Designing a nanobody against a Ruminococcus DUF1492 protein

The target is a DUF1492 domain-containing protein from Ruminococcus, possibly a single domain of it: MTKEELRRYGSIHRELADIARRLKALEENKGCHGMAYGDTPHQRGEPLSEAQRYVEKKDALERLYKKKQCDLLEEQTKIEDAIDSLPPDLRRLMRYRYIDCMTCEQVCVEMPCSWGSFHNWHREALAEIEKFV

The starting binder is this nanobody: EVQLVESGGGLVKPGGSLRLSCAASGFTYFPLHQAWFRQAPGKEREFVSKINLGGRTEYADSVKGRFTISRDNAKNSLYLQMNSLRAEDTAVYYCARYISYYGEEVFIWGQGTLVTVSS

In silico complex, binder last:
Amino acid sequence: MTKEELRRYGSIHRELADIARRLKALEENKGCHGMAYGDTPHQRGEPLSEAQRYVEKKDALERLYKKKQCDLLEEQTKIEDAIDSLPPDLRRLMRYRYIDCMTCEQVCVEMPCSWGSFHNWHREALAEIEKFV
Amino acid sequence: EVQLVESGGGLVKPGGSLRLSCAASGFTYFPLHQAWFRQAPGKEREFVSKINLGGRTEYADSVKGRFTISRDNAKNSLYLQMNSLRAEDTAVYYCARYISYYGEEVFIWGQGTLVTVSS
């Protein structure tokens, strides 16, 4: 398992987080644009075109999210295969760090472990998975 | 828009069992984490259990061995089987969908279902 493959997974995961934020923002702003069909404010006469643009944007983001989810699952499988031979604690650390995209501090809380143990185990785990092709 | 609706809460005696369900509508795919949280009166909302995209599960220490999370992707549903219930499990239980990327989190929450464990 190469550093490039680990970075690819992280990049897809970041894209999913960004799309999720955009979808949440779109839903929260639906009331500000005001224009669900059937909920039309009487102030404006153009609810269908705004509602239609909302639906089209939402649908596009959802399709992209689903596609990126599939890609992420494929990359997750590659990581799981690479770490499968690791001792259980190292495998769990690598899942937290690289599959769940936790910060090093978050991983130390979840294991639990000290910063020193994390650093040593992390370095050991990376060295071992680099042998996996 | 995504709506998460919990059901299956109620009153149960200590040692009893309940099964919670969470139905999602609108959005037809699951975020990376699907989870149960709970909030007891006067306390902060706390993590109970989650299942990730690949099916890996995690549990809070306080519920390990007693609670089981599962999902049904065809029904767009998340479940929590709660066995050996205790008084301290009394809370409003929330399902959630979320993605977490290096400390940045985006959550979608359900409205909650009340579980009361008392004699």

The site is mostly helical. The nanobody's CDR3 loop lies along the target helix running from His13 to Lys24 and reaches the loop around Cys101. CDR1 meets target Tyr65 and Gln69, while CDR2 meets Leu73 and Asp100. Numbering is sequential along each chain, not an antibody scheme.

All structures and binding effects here are a prediction model's presumably sensible guesses, not measurements. Mutations are always in the binder, and each mutant is built from and compared with the incumbent, the best design so far.

What happens on changing tyrosine 29 to histidine and isoleucine 99 to valine, when Tyr29 rests on target Tyr65 and Gln69, and Ile99 on target His13, Leu16 and Ala17? The predicted effect is strongly negative. The mutant cannot be placed reliably, so lost hydrophobic packing is only a possible explanation.

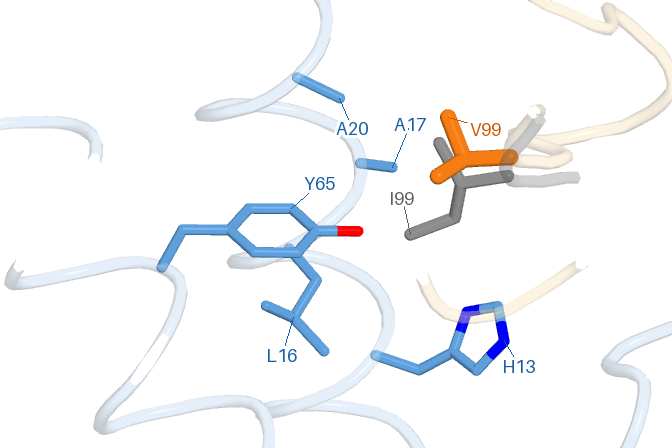
Isoleucine 99 (gray) to valine (orange), overlaid on the earlier pose beside target His13, Leu16 and Ala17 (blue). Here and below, any dashes link polar atoms that lie close in one sampled model; the description keeps to bonds found in a majority of the models.

What if isoleucine 99 to valine comes instead with leucine 53 to tyrosine, replacing a CDR2 contact with target Gln69 and Leu73? This is computed to be unfavorable, again with no dependable pose. The shared valine is a suspect, but neither mutant isolates it.

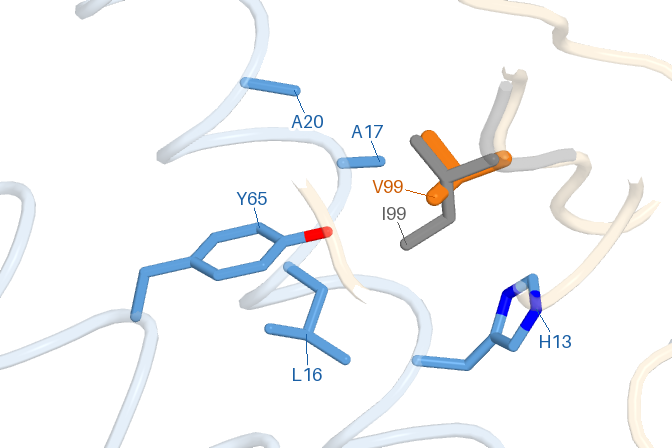
Isoleucine 99 to valine, with target His13, Leu16 and Ala17.

How does serine 100 to glutamine fare, given that this CDR3 serine only grazes target His13, Asp100 and Cys101? It is computed to be strongly favorable, and the mutant becomes the incumbent. Binder Gln100 hydrogen-bonds through its backbone to His13 and through its side chain to the backbone of target Asp100. Binder Tyr102 also gains a bond to the backbone of target Arg97. The longer polar side chain probably helps seat this version of the loop.

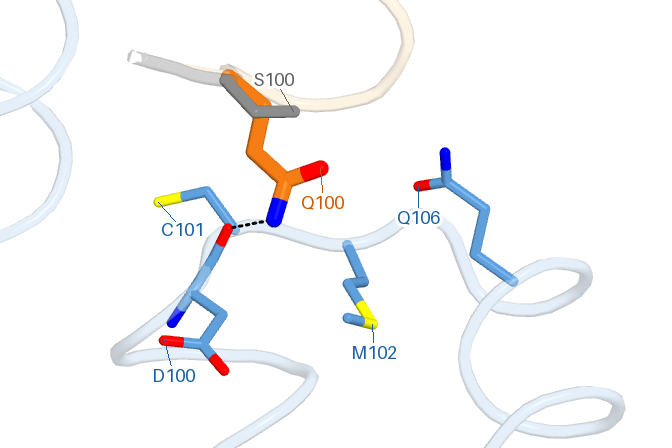
Serine 100 to glutamine, with target Asp100, Cys101, Met102 and Gln106.

What about phenylalanine 107 to tyrosine, where the CDR3 backbone bonds to target Lys24? The predicted effect is negative. That bond persists and the hydroxyl finds no target partner. Binder Glu1 now approaches the like-charged target Glu27, but nothing local explains the result.

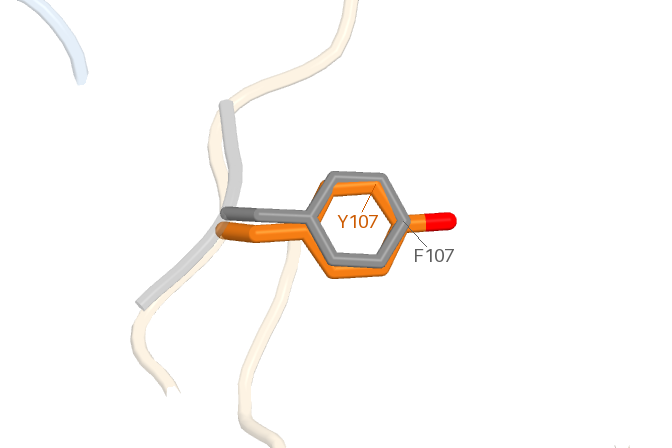
Phenylalanine 107 to tyrosine, with no target residue close enough to draw.

In CDR2, Asn52 brushes target Gln76 and Asp100, while Leu53 lies against Gln69 and Leu73. What follows from asparagine 52 to valine with leucine 53 to arginine? The pair is computed to be very unfavorable and yields no trustworthy pose. A charge beside Leu73 may be unwelcome, though the valine could also be responsible.

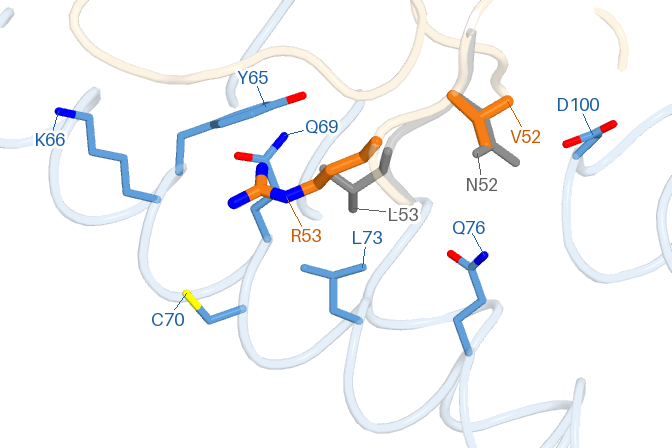
Leucine 53 to arginine and asparagine 52 to valine, overlaid on the earlier pose near target Gln69, Leu73 and Gln76.

Binder Lys50 forms a salt bridge with target Asp100, whose backbone bonds to binder Gln100. How do lysine 50 to valine and glutamine 100 to tryptophan do? A large negative effect is predicted, and the placement is uncertain. Removing the charge partner, adding a bulky ring, or both could be the cause.

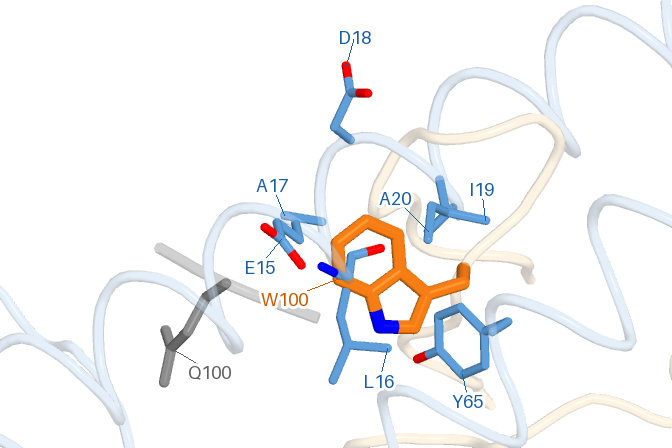
Glutamine 100 to tryptophan, overlaid on the earlier pose near target Leu16, Ala17, Ala20 and Tyr65.

What if glutamine 100 to threonine accompanies glycine 54 to leucine, at a CDR2 position that hardly reaches target Leu73 and Gln76? The result is computed to be strongly unfavorable. Leu54 now packs against both, but Thr100 lacks the bond to target Asp100, and binder Arg56 loses its salt bridge there. These polar losses may outweigh the added packing.

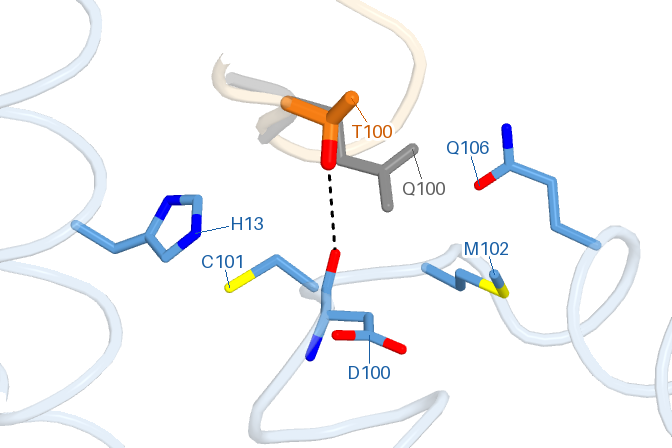
Glutamine 100 to threonine, with target His13, Asp100 and Cys101.

The incumbent's Tyr29 leans on target Leu23 and Tyr65. What comes of tyrosine 29 to phenylalanine with glutamine 100 to serine? The predicted effect is sharply negative. Phe29 keeps no stable contact, and target Asp100 loses its bonds to binder positions 50 and 100. The tyrosine hydroxyl may help position the ring, but undoing the glutamine could suffice.

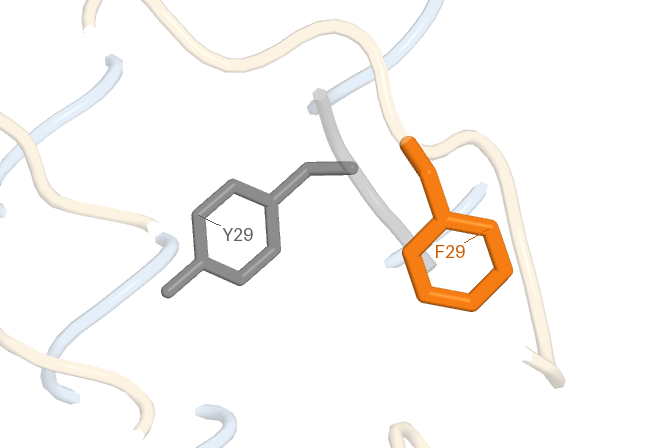
Tyrosine 29 to phenylalanine, with the old binder overlaid on the new pose and no target residue near enough to draw.

Binder Phe30 bonds through its backbone to target Gln69, and Val106 sits against target Ala20, Arg21 and Lys24. What do phenylalanine 30 to tyrosine and valine 106 to phenylalanine bring? Together they are computed to be highly unfavorable. Tyr30 adds packing on Gln69, but Phe106 loses Arg21, and binder Ile99 leaves target His13 and Leu16. The larger ring at 106 may lift CDR3 off the helix.

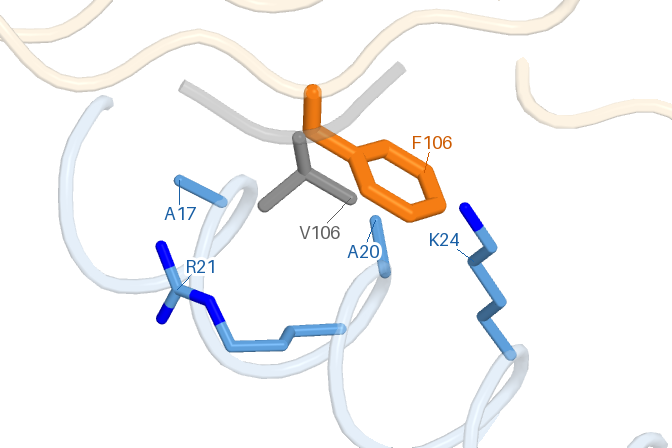
Valine 106 to phenylalanine, with target Ala17, Ala20, Arg21 and Lys24.

What does glutamine 100 to tyrosine do alone, replacing the side chain bonded to target Asp100? Its predicted effect is negative. Tyr100 keeps the backbone bond to target His13, packs against Met102 and Gln106, and hydrogen-bonds to Gln106. These contacts apparently do not repay the lost bond to Asp100.

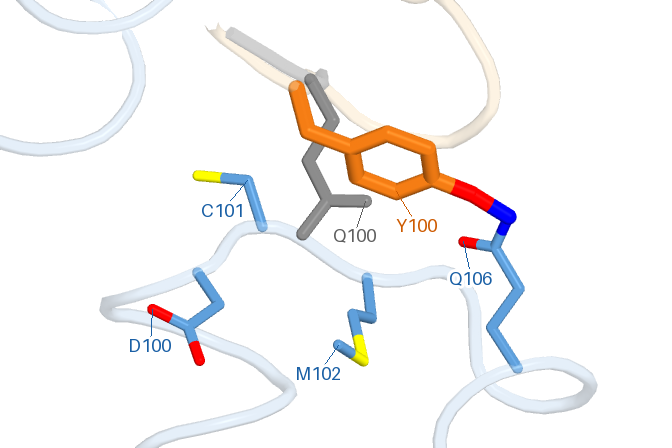
Glutamine 100 to tyrosine, with target Asp100, Met102 and Gln106.

His33 in CDR1 only skims target Asp100. How does histidine 33 to glutamine fare alongside glutamine 100 to serine? This mutant is computed to be very unfavorable. Neither new residue makes much contact, and binder Tyr102 lets go of target Arg97. That resembles a reversal of the earlier gain, although position 33 may contribute.

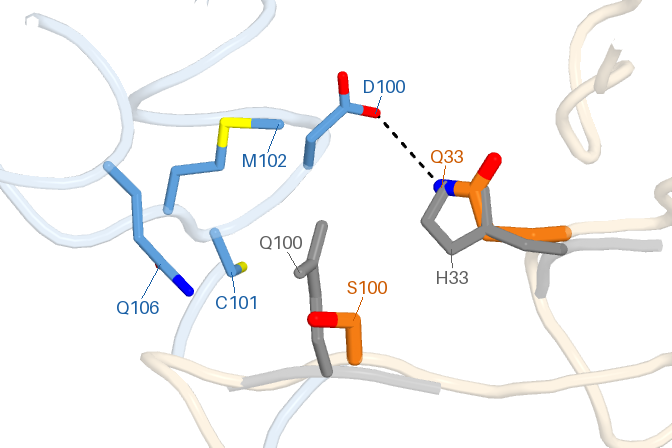
Glutamine 100 to serine and histidine 33 to glutamine, with target Asp100, Cys101, Met102 and Gln106.

What about isoleucine 99 to tyrosine, against target His13, Leu16 and Ala17, plus glycine 103 to threonine, at the fringe of target Thr103 and Gln106? The predicted effect is strongly negative. No reliable pose emerges, so crowding at either position remains a guess.

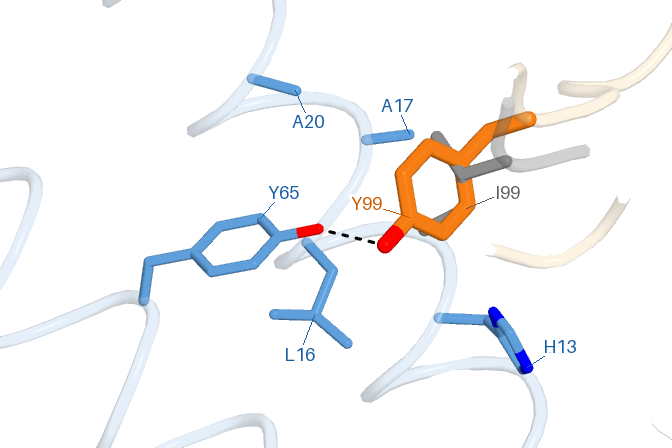
Isoleucine 99 to tyrosine, with target His13, Leu16 and Ala17.

And glycine 103 to glutamate alone, at that same lightly contacting spot? It is computed to be highly unfavorable. Binder Glu103 rests on target Thr103 and Gln100 bonds to target Gln106, but CDR3 loses its bonds to the backbones of target Asp100 and Arg97. Glycine may permit a loop shape that a side chain disturbs.

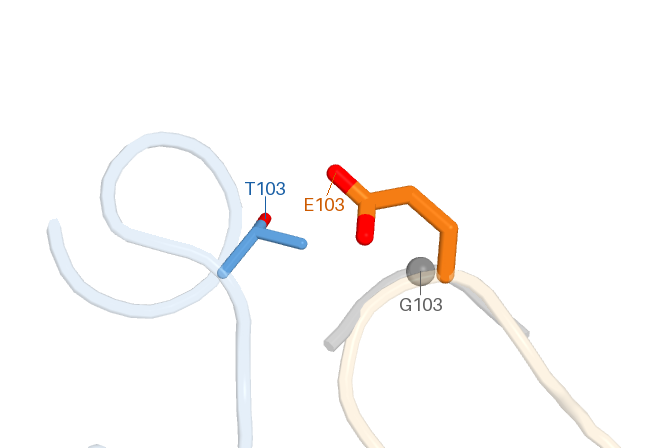
Glycine 103 to glutamate, with target Thr103.

Binder Tyr101 covers target Gly10, His13, Arg14 and Cys101, whereas Gly54 scarcely meets target Leu73 and Gln76. What results from glycine 54 to threonine with tyrosine 101 to phenylalanine? A large negative effect is predicted, with no credible pose to explain it. Both mutants that replace Gly54 fare badly, but each carries another mutation.

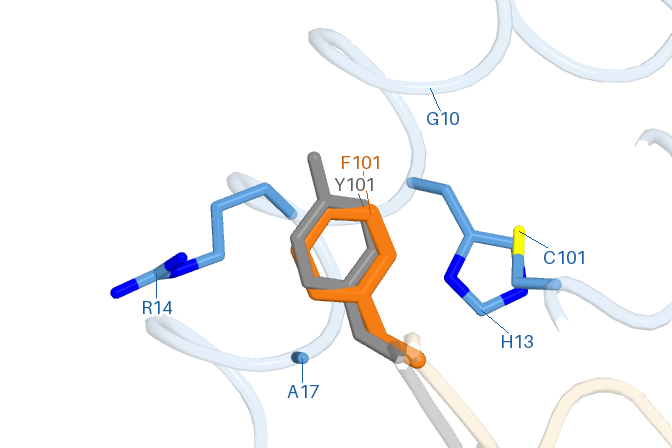
Tyrosine 101 to phenylalanine, with target Gly10, His13, Arg14 and Cys101.

What if glutamine 100 to serine joins tyrosine 101 to serine, replacing both the link to target Asp100 and the ring over target His13? The predicted effect is positive, and both mutations pass into the new incumbent. Ser100 makes little contact, but Ser101 hydrogen-bonds to His13, and binder Tyr102 takes over packing on target Gly10 and Arg14. Binder Leu32 gains a backbone bond to target Tyr65, while the Lys50 salt bridge and Tyr102's bond to target Arg97 disappear. Removing the ring plausibly lets the loop settle differently, making the glutamine dispensable.

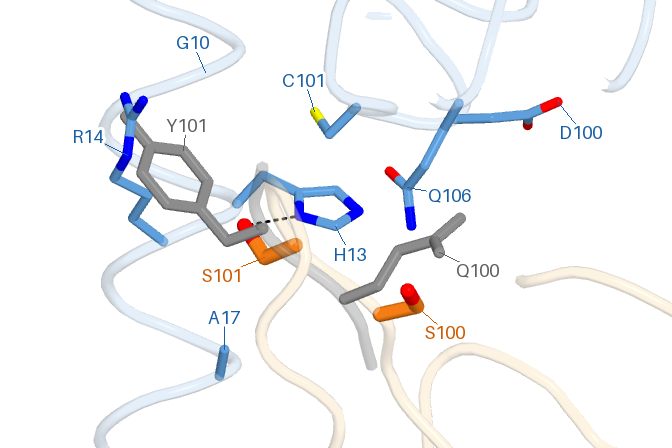
Tyrosine 101 to serine and glutamine 100 to serine, with target Gly10, His13, Arg14 and Asp100.

In CDR1, the Phe30 backbone bonds to target Gln69, while Leu32 touches target His13 and Leu72 and bonds to Tyr65. How do phenylalanine 30 to glutamine and leucine 32 to aspartate fare? They are computed to be favorable, and this mutant becomes the incumbent. Gln30 keeps the backbone bond, which needs no ring, and Asp32 trades the leucine's contacts for a hydrogen bond to His13. Binder Tyr102 gains packing on target Met102, while Thr28 loses a bond to target Lys66. A carboxylate is a natural partner for histidine and may explain the gain, though neither mutation is tested alone.

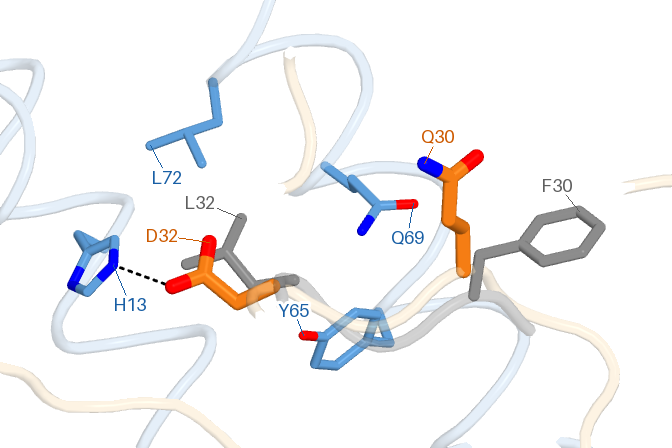
Leucine 32 to aspartate and phenylalanine 30 to glutamine, with target His13, Tyr65, Gln69 and Leu72.

The best design overall differs from the start by Gln30, Asp32 and Ser101, with position 100 back to serine. Its interface is modelled with confidence, and the predicted effect relative to the start is strongly positive. Its sequence is: EVQLVESGGGLVKPGGSLRLSCAASGFTYQPDHQAWFRQAPGKEREFVSKINLGGRTEYADSVKGRFTISRDNAKNSLYLQMNSLRAEDTAVYYCARYISSYGEEVFIWGQGTLVTVSS

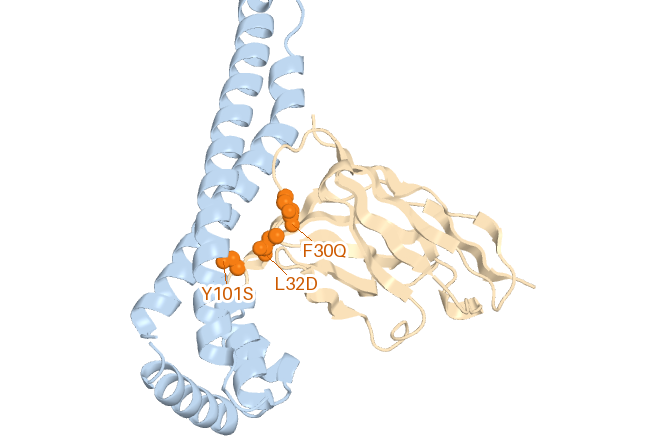
The whole final complex, with the target pale blue, the binder pale orange and the side chains that differ from the start as orange spheres.

The predictions favor a binder that offers target His13 small polar partners, Asp32 and Ser101, while aromatic Tyr102 covers target Gly10 and Arg14 and pairs backbones with Cys101. They favor keeping the aliphatic Ile99 and Val106 along the target helix, Leu53 against target Leu73, and Tyr29 against target Tyr65, although this evidence comes from paired mutations. Binder Arg56 and Glu104, never varied, supply salt bridges to target Asp100 and Arg21, and binder positions 30 and 107 contribute through their backbones.

At binder position 100, the preference depends on the neighbor: glutamine is favored beside Tyr101, while serine serves beside Ser101. The predictions disfavor glutamate at 103 and tyrosine at 100 or 107, and, less certainly, rings at 99 or 106 and replacing Gly54. Added bulk can make new contacts here and still be computed to be unfavorable when existing CDR3 contacts give way.